# Side-chain changes in a nanobody against a bacterial replication protein

A tryptophan on a helix near the target's N-terminus formed the centre of the site, with several nanobody side chains gathered around it. The target was a bacterial replication protein. All structures and binding outcomes here were computed, and none came from an assay.

Target sequence: MNSEPSLTSTSAPALPIHWIESLFQRMTFAYGAKFADQWKGIDPDGLKRHWAEKLAGLTGEQLKAGVAKLDTLDWPPSLPQFIRLCKPTVEAVAAYYEALAGIEARKRGEMGKWSHPAIFWAATPMAYDFDQMTYSQIKHRWERALDEQLDKGEWRDIPKPVLALPEPGKTGLSREKAAQLVKDYGAEGVVKSATSKTDHKHWAKKIKARQKRGDKSLTLIQIKFADEALVGADA

Starting nanobody: QLQLVESGGGLVQAGGSLRLSCTASGSYYVIGWFRQGPGKEREFVAYINVIFGLTYYADSVKGRFTISRDNAKNTLYLQMNSLKSEDTAVYYCAAISSIRNMDFNVWGKGTRVTVSS

The two are predicted to dock like this:
Amino acid sequence: MNSEPSLTSTSAPALPIHWIESLFQRMTFAYGAKFADQWKGIDPDGLKRHWAEKLAGLTGEQLKAGVAKLDTLDWPPSLPQFIRLCKPTVEAVAAYYEALAGIEARKRGEMGKWSHPAIFWAATPMAYDFDQMTYSQIKHRWERALDEQLDKGEWRDIPKPVLALPEPGKTGLSREKAAQLVKDYGAEGVVKSATSKTDHKHWAKKIKARQKRGDKSLTLIQIKFADEALVGADA
Amino acid sequence: QLQLVESGGGLVQAGGSLRLSCTASGSYYVIGWFRQGPGKEREFVAYINVIFGLTYYADSVKGRFTISRDNAKNTLYLQMNSLKSEDTAVYYCAAISSIRNMDFNVWGKGTRVTVSS
Repeated sequence: MNSEPSLTSTSAPALPIHWIESLFQRMTFAYGAKFADQWKGIDPDGLKRHWAEKLAGLTGEQLKAGVAKLDTLDWPPSLPQFIRLCKPTVEAVAAYYEALAGIEARKRGEMGKWSHPAIFWAATPMAYDFDQMTYSQIKHRWERALDEQLDKGEWRDIPKPVLALPEPGKTGLSREKAAQLVKDYGAEGVVKSATSKTDHKHWAKKIKARQKRGDKSLTLIQIKFADEALVGADA
Repeated sequence: QLQLVESGGGLVQAGGSLRLSCTASGSYYVIGWFRQGPGKEREFVAYINVIFGLTYYADSVKGRFTISRDNAKNTLYLQMNSLKSEDTAVYYCAAISSIRNMDFNVWGKGTRVTVSS
């Protein structure tokens, strides 16, 4: 018999009902009879449960943003309208140019200006495409990537930029400094592709992994060179 | 990186009062108190949800305990009145910094409260 609400990590799919009751009280104060009339004839317990379930997919930042905007509407929002208030409006063309400038700044060792973390995380897998393509060529893919990131609602902190690694034997950058830069970066794609301790063998290990998966595009020469590069690798 | 530091625990006679404090070093969406008595499981005491502006109490402490917050000092308080021996526990400040999983994911080290008869 559970007599108290649980806030522990139990994978519950719904917000506590008294949170929804508080949200509805705010709407009552903001909209008066418009709010009452909006839901007239609807089972109030079912309504609260439905909102509790649907809002559980949002982050705290998203919910906070939505609540902050309630007083700016002429009418109380429906559930889909409230969910849209919780999500930031990000204009895709402006976000593209922001990302382009940010990627260029990071090549110089600067953080870049990122108005929203979703823009950074959408751009990171596409950094090569930003270098090689015009906006019209990548627009559809960019808009999808941005929308997918915005839908997540939570993001890791934007990591410090990775400085270009020097060629072996030609640099004053110490092994300790290079290791610290790797340690400071949390971006999965960047870290995995750029920062392996066997960096000169990373391409070879990727070829062997593709071979294991049955990739038919591999040539015998690619496989042979990968095998030669890995001679003496751990048994 | 949110950190929580409790203070204000101690020895108090039954029927007495004590005020616990919890200073937070960052932002949160829910912050509150849990407690663990000797040989018992950790139990919920009270919390504040700052998104919706509400407080919530366990039935066992309603009317005796008051949770409050000083936003300027980023400090949470638990005023405990009419203390009973059953209130003897280590009191933990805890916070939710991400509500997607409804998980109190940040915890203080705790402060001991002993209620003597």

Numbering runs sequentially along each chain, without an antibody scheme. The tryptophan, target Trp19, shared a helical surface with His18, Ser22 and Leu23, next to another helical stretch bearing Gly60, Glu61, Leu63, Lys64 and Val67. Each trial was built on the best design so far, called the template, and compared with it.

## Trial 1: Y56N and D103E

Binder Tyr56, on the strand leaving CDR2, lay against target Pro5 and His18, while Asp103 in CDR3 grazed target Leu7. In terms of predicted binding, Y56N with D103E was a step backward from the template.

The variant could not be placed reliably. Loss of the aromatic ring was a plausible cause, but the trial did not separate the two changes.

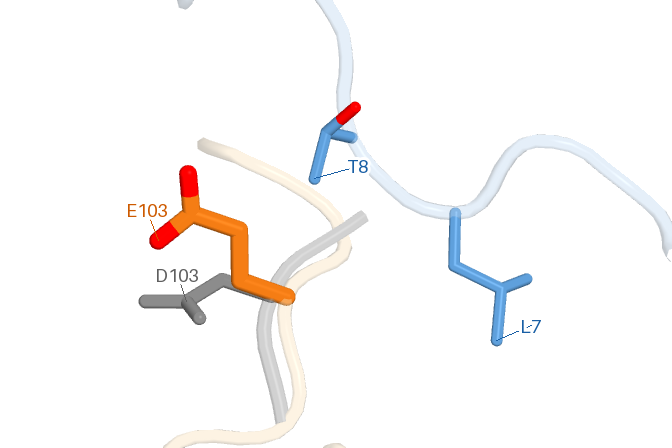
D103E near target Leu7 and Thr8, with the old binder laid onto the new pose, the old side chain gray, the new one orange and target residues blue. Here and below, any dashes link polar atoms that lie close in one sampled model; only those that persist from model to model count as bonds in the text.

## Trial 2: L54G

L54G removed a CDR2 side chain that had rested on target His18 and Trp19. Against the template, modelled binding was far stronger, and the change was carried forward.

Gly54 only brushed target Ser22, but the pose shifted. Binder Tyr29 gained contact with target Lys64, binder Phe52 reached target Leu15, and binder Gly53 formed a backbone hydrogen bond with target Ser22, although binder Ile51 left target Gly60. Glycine's small size and backbone freedom probably let the loop settle into a better fit.

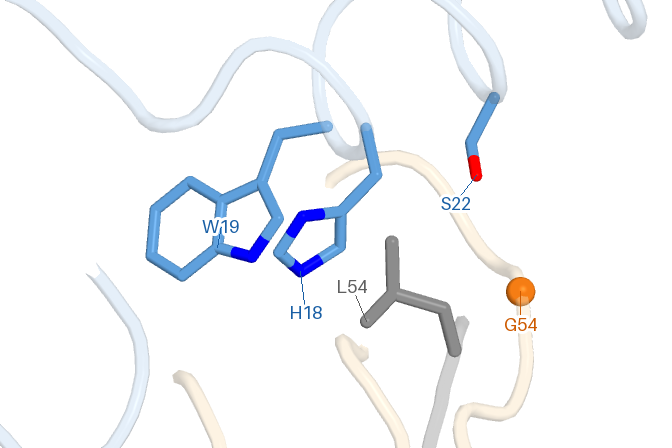
L54G beside target His18, Trp19 and Ser22.

## Trial 3: Y56N

In the new template, binder Tyr56 leaned on target His18 and hydrogen-bonded to that residue's backbone and to target Ser22. Once Y56N was introduced alone, the predicted interaction weakened sharply.

No dependable pose emerged. Asparagine can form hydrogen bonds, but it probably lacked the reach and packing surface to replace tyrosine.

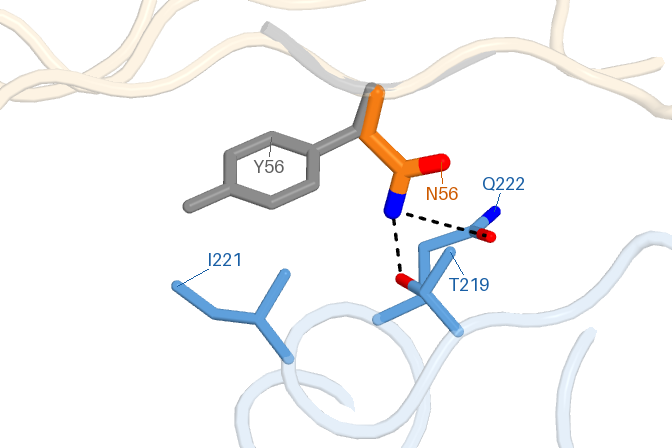
Y56N with target Thr219, Ile221 and Gln222, the old binder overlaid on the new pose.

## Trial 4: M102S

Binder Met102, in CDR3, nestled against target Pro16 and Trp19. For computed binding, M102S was a large step back from the template.

The variant's placement was uncertain. A short, polar serine presumably could not cover the two rings as the flexible, nonpolar methionine had.

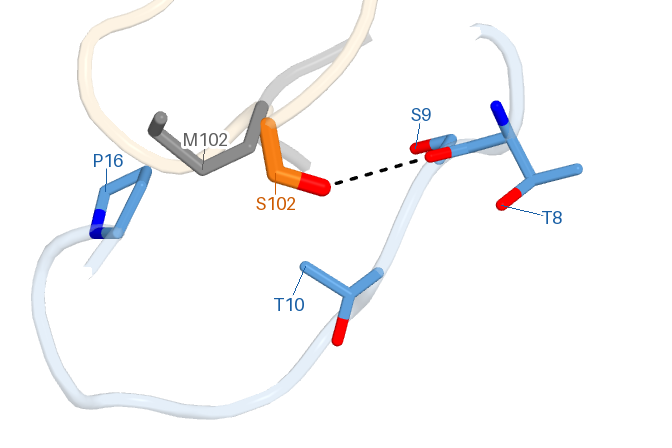
M102S with target Thr8, Ser9, Thr10 and Pro16, the old binder overlaid on the new pose.

## Trial 5: N49F

N49F put an aromatic ring in CDR2, where binder Asn49 had contacted target Trp19. Relative to the template, predicted binding was far weaker.

The model gave no trustworthy arrangement. Although phenylalanine often pairs well with tryptophan, the space here may have been too tight for it.

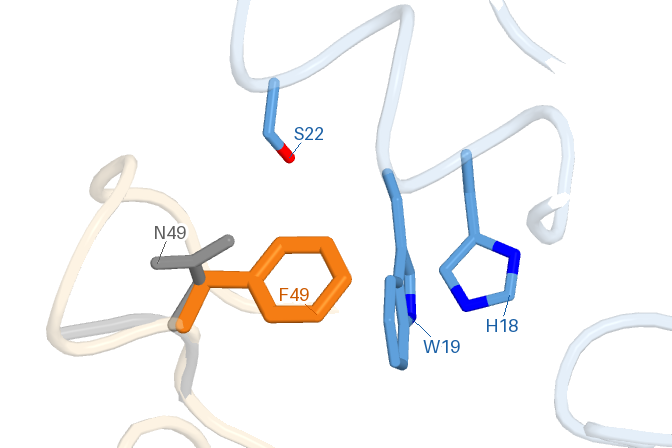
N49F with target His18, Trp19 and Ser22, the old binder overlaid on the new pose.

## Trial 6: Y56Q

Y56Q substituted an amide longer than asparagine for binder Tyr56, the partner of target His18 and Ser22. With this change in place, the modelled interaction weakened greatly.

The pose moved, and Gln56 found no lasting partner. The extra length did not help, suggesting that the tyrosine offered something an amide could not, perhaps its nonpolar surface.

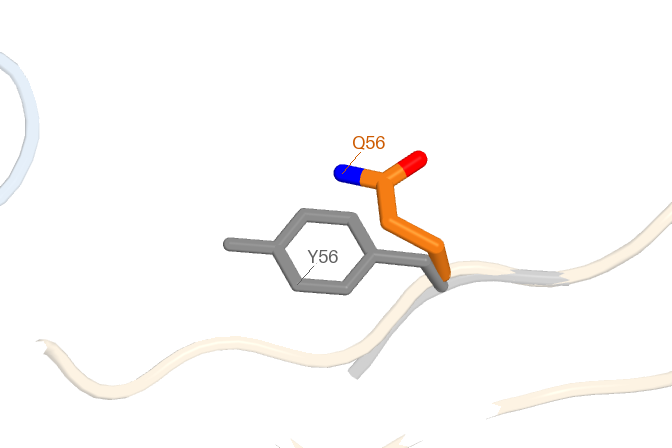
Y56Q, the old binder overlaid on the new pose, with no target residue near enough to draw.

## Trial 7: I99L

Binder Ile99, in CDR3, bridged the two helical stretches by touching target Trp19 and Gly60. In terms of expected binding, I99L was an improvement, and the variant became the template.

Leu99 kept both partners in a shifted pose, so the contacts did not explain the gain. Moving the side chain's branch farther from the backbone may have eased the fit.

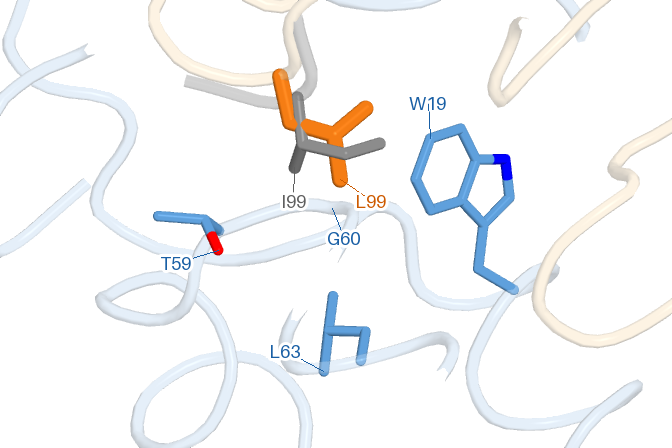
I99L with target Trp19, Thr59, Gly60 and Leu63, the old binder overlaid on the new pose.

## Trial 8: F52Q and N101D

Binder Phe52, in CDR2, sat among target Leu15, Trp19, Ser22, Leu23, Leu63 and Val67, whereas Asn101 in CDR3 had no consistent contact. F52Q with N101D, set against the template, gave far weaker predicted binding.

The pose could not be assigned with confidence. A polar amide in a largely hydrophobic pocket was the likelier problem, though the added negative charge could have contributed.

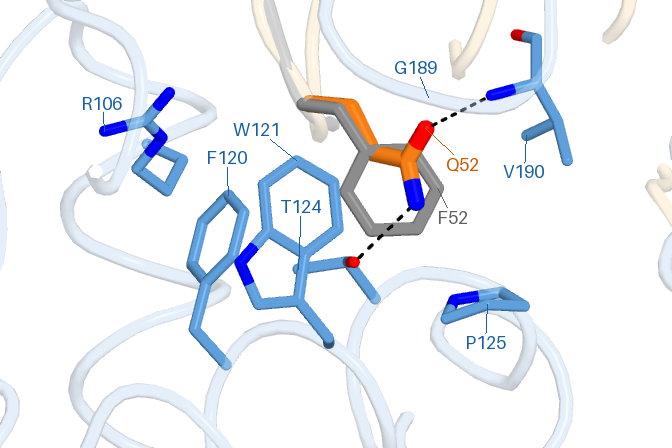
F52Q with target residues including Arg106, Phe120 and Trp121, the old binder overlaid on the new pose.

## Trial 9: Y47G and R100G

Binder Tyr47, on the strand entering CDR2, hydrogen-bonded to target His18 and Trp19. Arg100 in CDR3 had no stable partner in this template. Once Y47G and R100G were introduced, the computed interaction weakened severely.

No reliable complex was found. Losing the tyrosine's hydrogen bonds could account for this, but either glycine might also have loosened the binder's backbone.

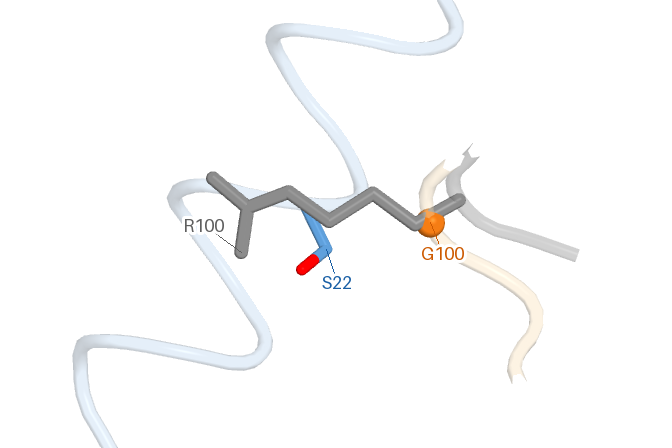
R100G with target Ser22, the old binder overlaid on the new pose.

## Trial 10: F52M

F52M kept binder position 52 hydrophobic but removed the ring that had filled the pocket between target Trp19, Leu23, Leu63 and their neighbours. For predicted binding, it was a major setback from the template.

The binder's position was again unresolved. Hydrophobicity alone seemed insufficient, and the pocket probably favored the broad, rigid shape of phenylalanine.

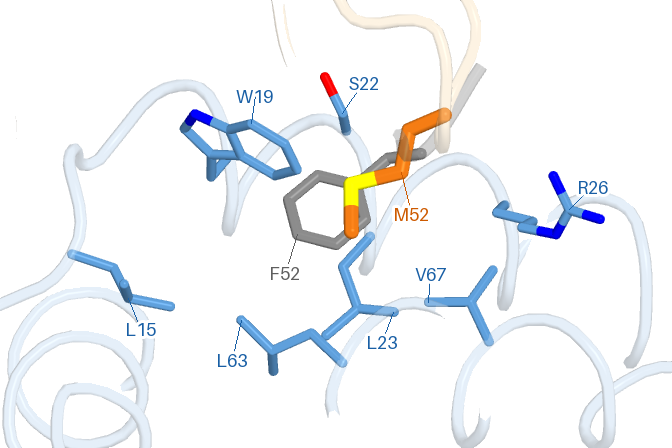
F52M among target Leu15, Trp19, Ser22, Leu23, Arg26, Leu63 and Val67.

## Trial 11: G53K

G53K added a long, charged side chain to CDR2, where binder Gly53 had made a backbone hydrogen bond with target Ser22. Compared with the template, modelled binding was much weaker.

The nanobody took a different pose, with Lys53 just skimming target Asp45 and Lys48, outside the original site. The loop's close approach to the helix probably left no room for lysine, or required a backbone shape better suited to glycine.

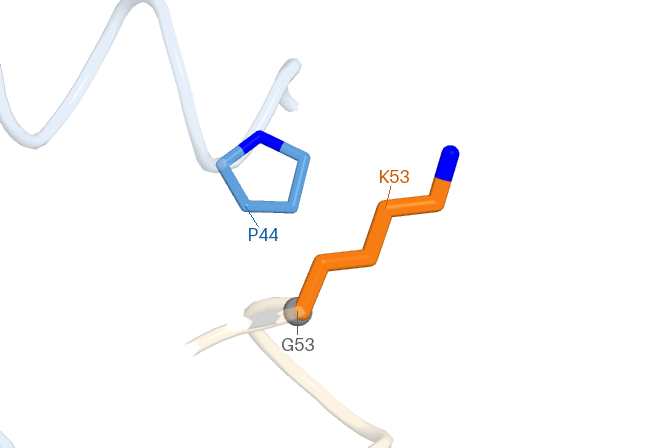
G53K with target Pro44, the old binder overlaid on the new pose.

## Trial 12: Y47N

Y47N shortened the binder side chain that hydrogen-bonded to target His18 and Trp19, this time leaving binder Arg100 intact. After the change, the predicted interaction weakened steeply.

There was no credible pose to inspect. Replacing Tyr47 was enough by itself for a large loss, probably because its ring held the hydroxyl at a distance asparagine could not span.

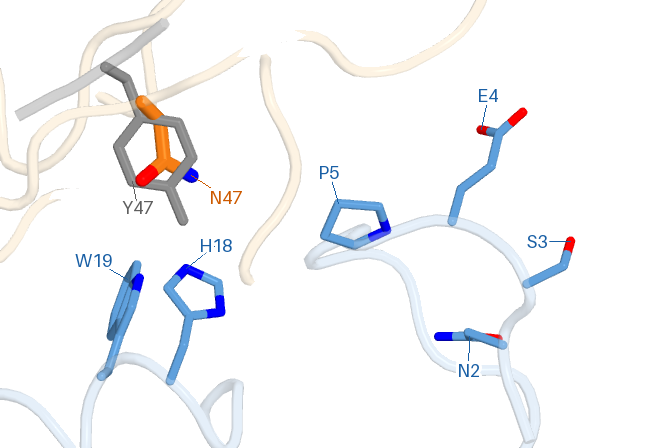
Y47N with target Asn2, Ser3, Glu4, Pro5, His18 and Trp19.

## Trial 13: Y56L and R100L

Binder Tyr56 now rested on target His18 and Trp19, with hydrogen bonds to the His18 backbone and target Ser22. Binder Arg100 still lacked a regular partner. In terms of computed binding, Y56L with R100L was neither a clear gain nor a clear loss, and the template was retained.

In a shifted pose, Leu56 met target His18 without the hydrogen bonds, and Leu100 made no persistent contact. Since both amides had fared poorly at position 56, nonpolar bulk may have mattered more there than hydrogen bonding. Compensation by R100L could not be excluded.

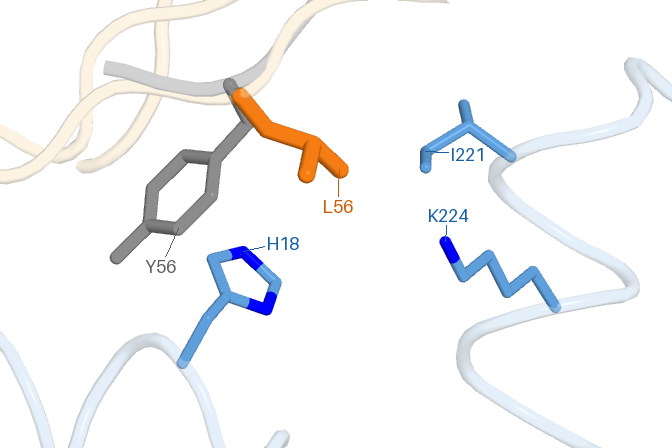
Y56L with target His18, Ile221 and Lys224, the old binder overlaid on the new pose.

## Trial 14: V30A and S97T

Binder Val30, in CDR1, pressed against target Trp19, while Ser97 in CDR3 had no sustained contact. V30A with S97T gave stronger predicted binding than the template, and both changes were carried forward.

Ala30 only grazed the tryptophan, and Thr97 found no regular partner. As the pose shifted, binder Ile51 gained contacts with target Trp19 and Gly60, and binder Tyr56 lost its hydrogen bond to the target His18 backbone. The smaller alanine may have let Ile51 move in, but neither change could be credited separately.

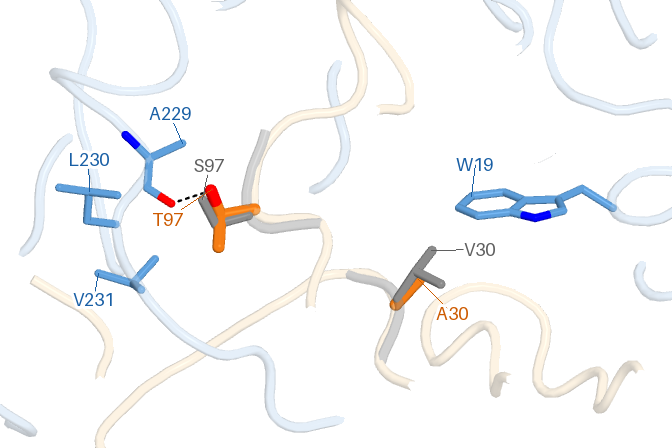
V30A and S97T with target Trp19, Ala229, Leu230 and Val231, the old binder overlaid on the new pose.

## Trial 15: Y56N

Y56N was applied to the updated template, where binder Tyr56 covered target His18 and Trp19 and hydrogen-bonded to target Ser22. Once it was introduced, the modelled interaction weakened.

The pose shifted, and Asn56 kept only the contact with target His18. Binder Gly53 gained a backbone hydrogen bond with target Ser22, which apparently did not make up for the missing ring and hydroxyl.

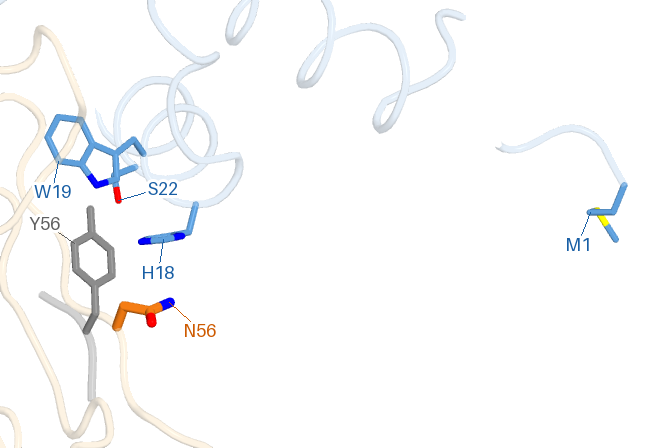
Y56N with target Met1, His18, Trp19 and Ser22.

## Trial 16: N105D

N105D placed a negative charge late in CDR3, where binder Asn105 had not consistently touched the target. For predicted binding, it was essentially neither a gain nor a loss, and the template stayed.

The pose shifted, but Asp105 likewise had no stable partner, which probably explained the indifference.

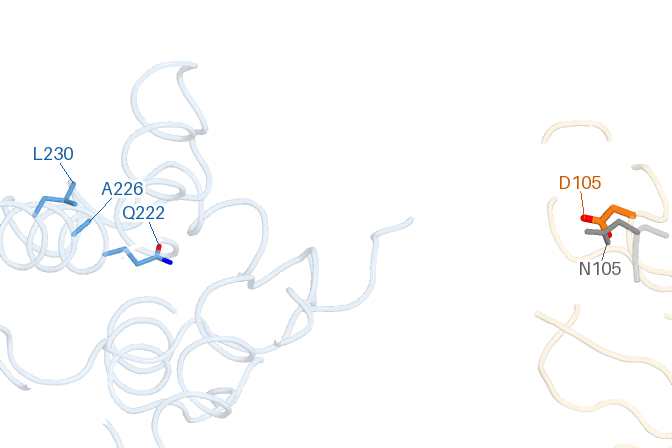
N105D with target Gln222, Ala226 and Leu230.

## The design carrying V30A, L54G, S97T and I99L

The best design of the series ranked far above the start in predicted binding, and its interface was modelled with confidence.

Final nanobody: QLQLVESGGGLVQAGGSLRLSCTASGSYYAIGWFRQGPGKEREFVAYINVIFGGTYYADSVKGRFTISRDNAKNTLYLQMNSLKSEDTAVYYCAAITSLRNMDFNVWGKGTRVTVSS

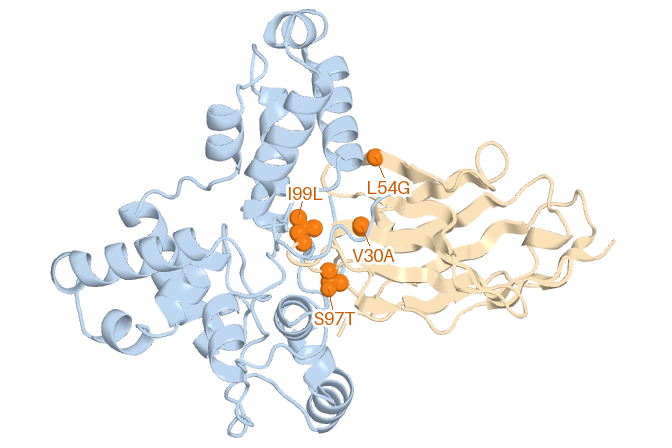
The final complex, with the target pale blue, the binder pale orange and side chains that differ from the start as orange spheres.

## What the predictions favored

The predictions favored a binder that surrounded target Trp19 with Tyr47, Asn49, Ile51, Phe52, Tyr56, Leu99 and Met102. Binder position 52 called for phenylalanine in the hydrophobic pocket between the helices, and position 47 for a tyrosine able to hydrogen-bond to target His18 and Trp19. Position 56 preferred a sizeable packing surface against target His18: tyrosine served, and leucine was tolerated alongside R100L.

In CDR3, leucine at 99 and methionine at 102 supplied nonpolar cover. Binder Tyr29 and Ile51 held the target's second helical stretch around Gly60 and Lys64, with the tyrosine hydrogen-bonding to target Glu61.

Small residues appeared to give these larger ones room to seat. The models favored glycine at binder positions 53 and 54, the compact asparagine at 49, and alanine at 30 when paired with threonine at 97. The changes they argued against were added bulk at 49, 53 or 54, smaller polar side chains at 47, 56 or 102, and removal of the ring at 52.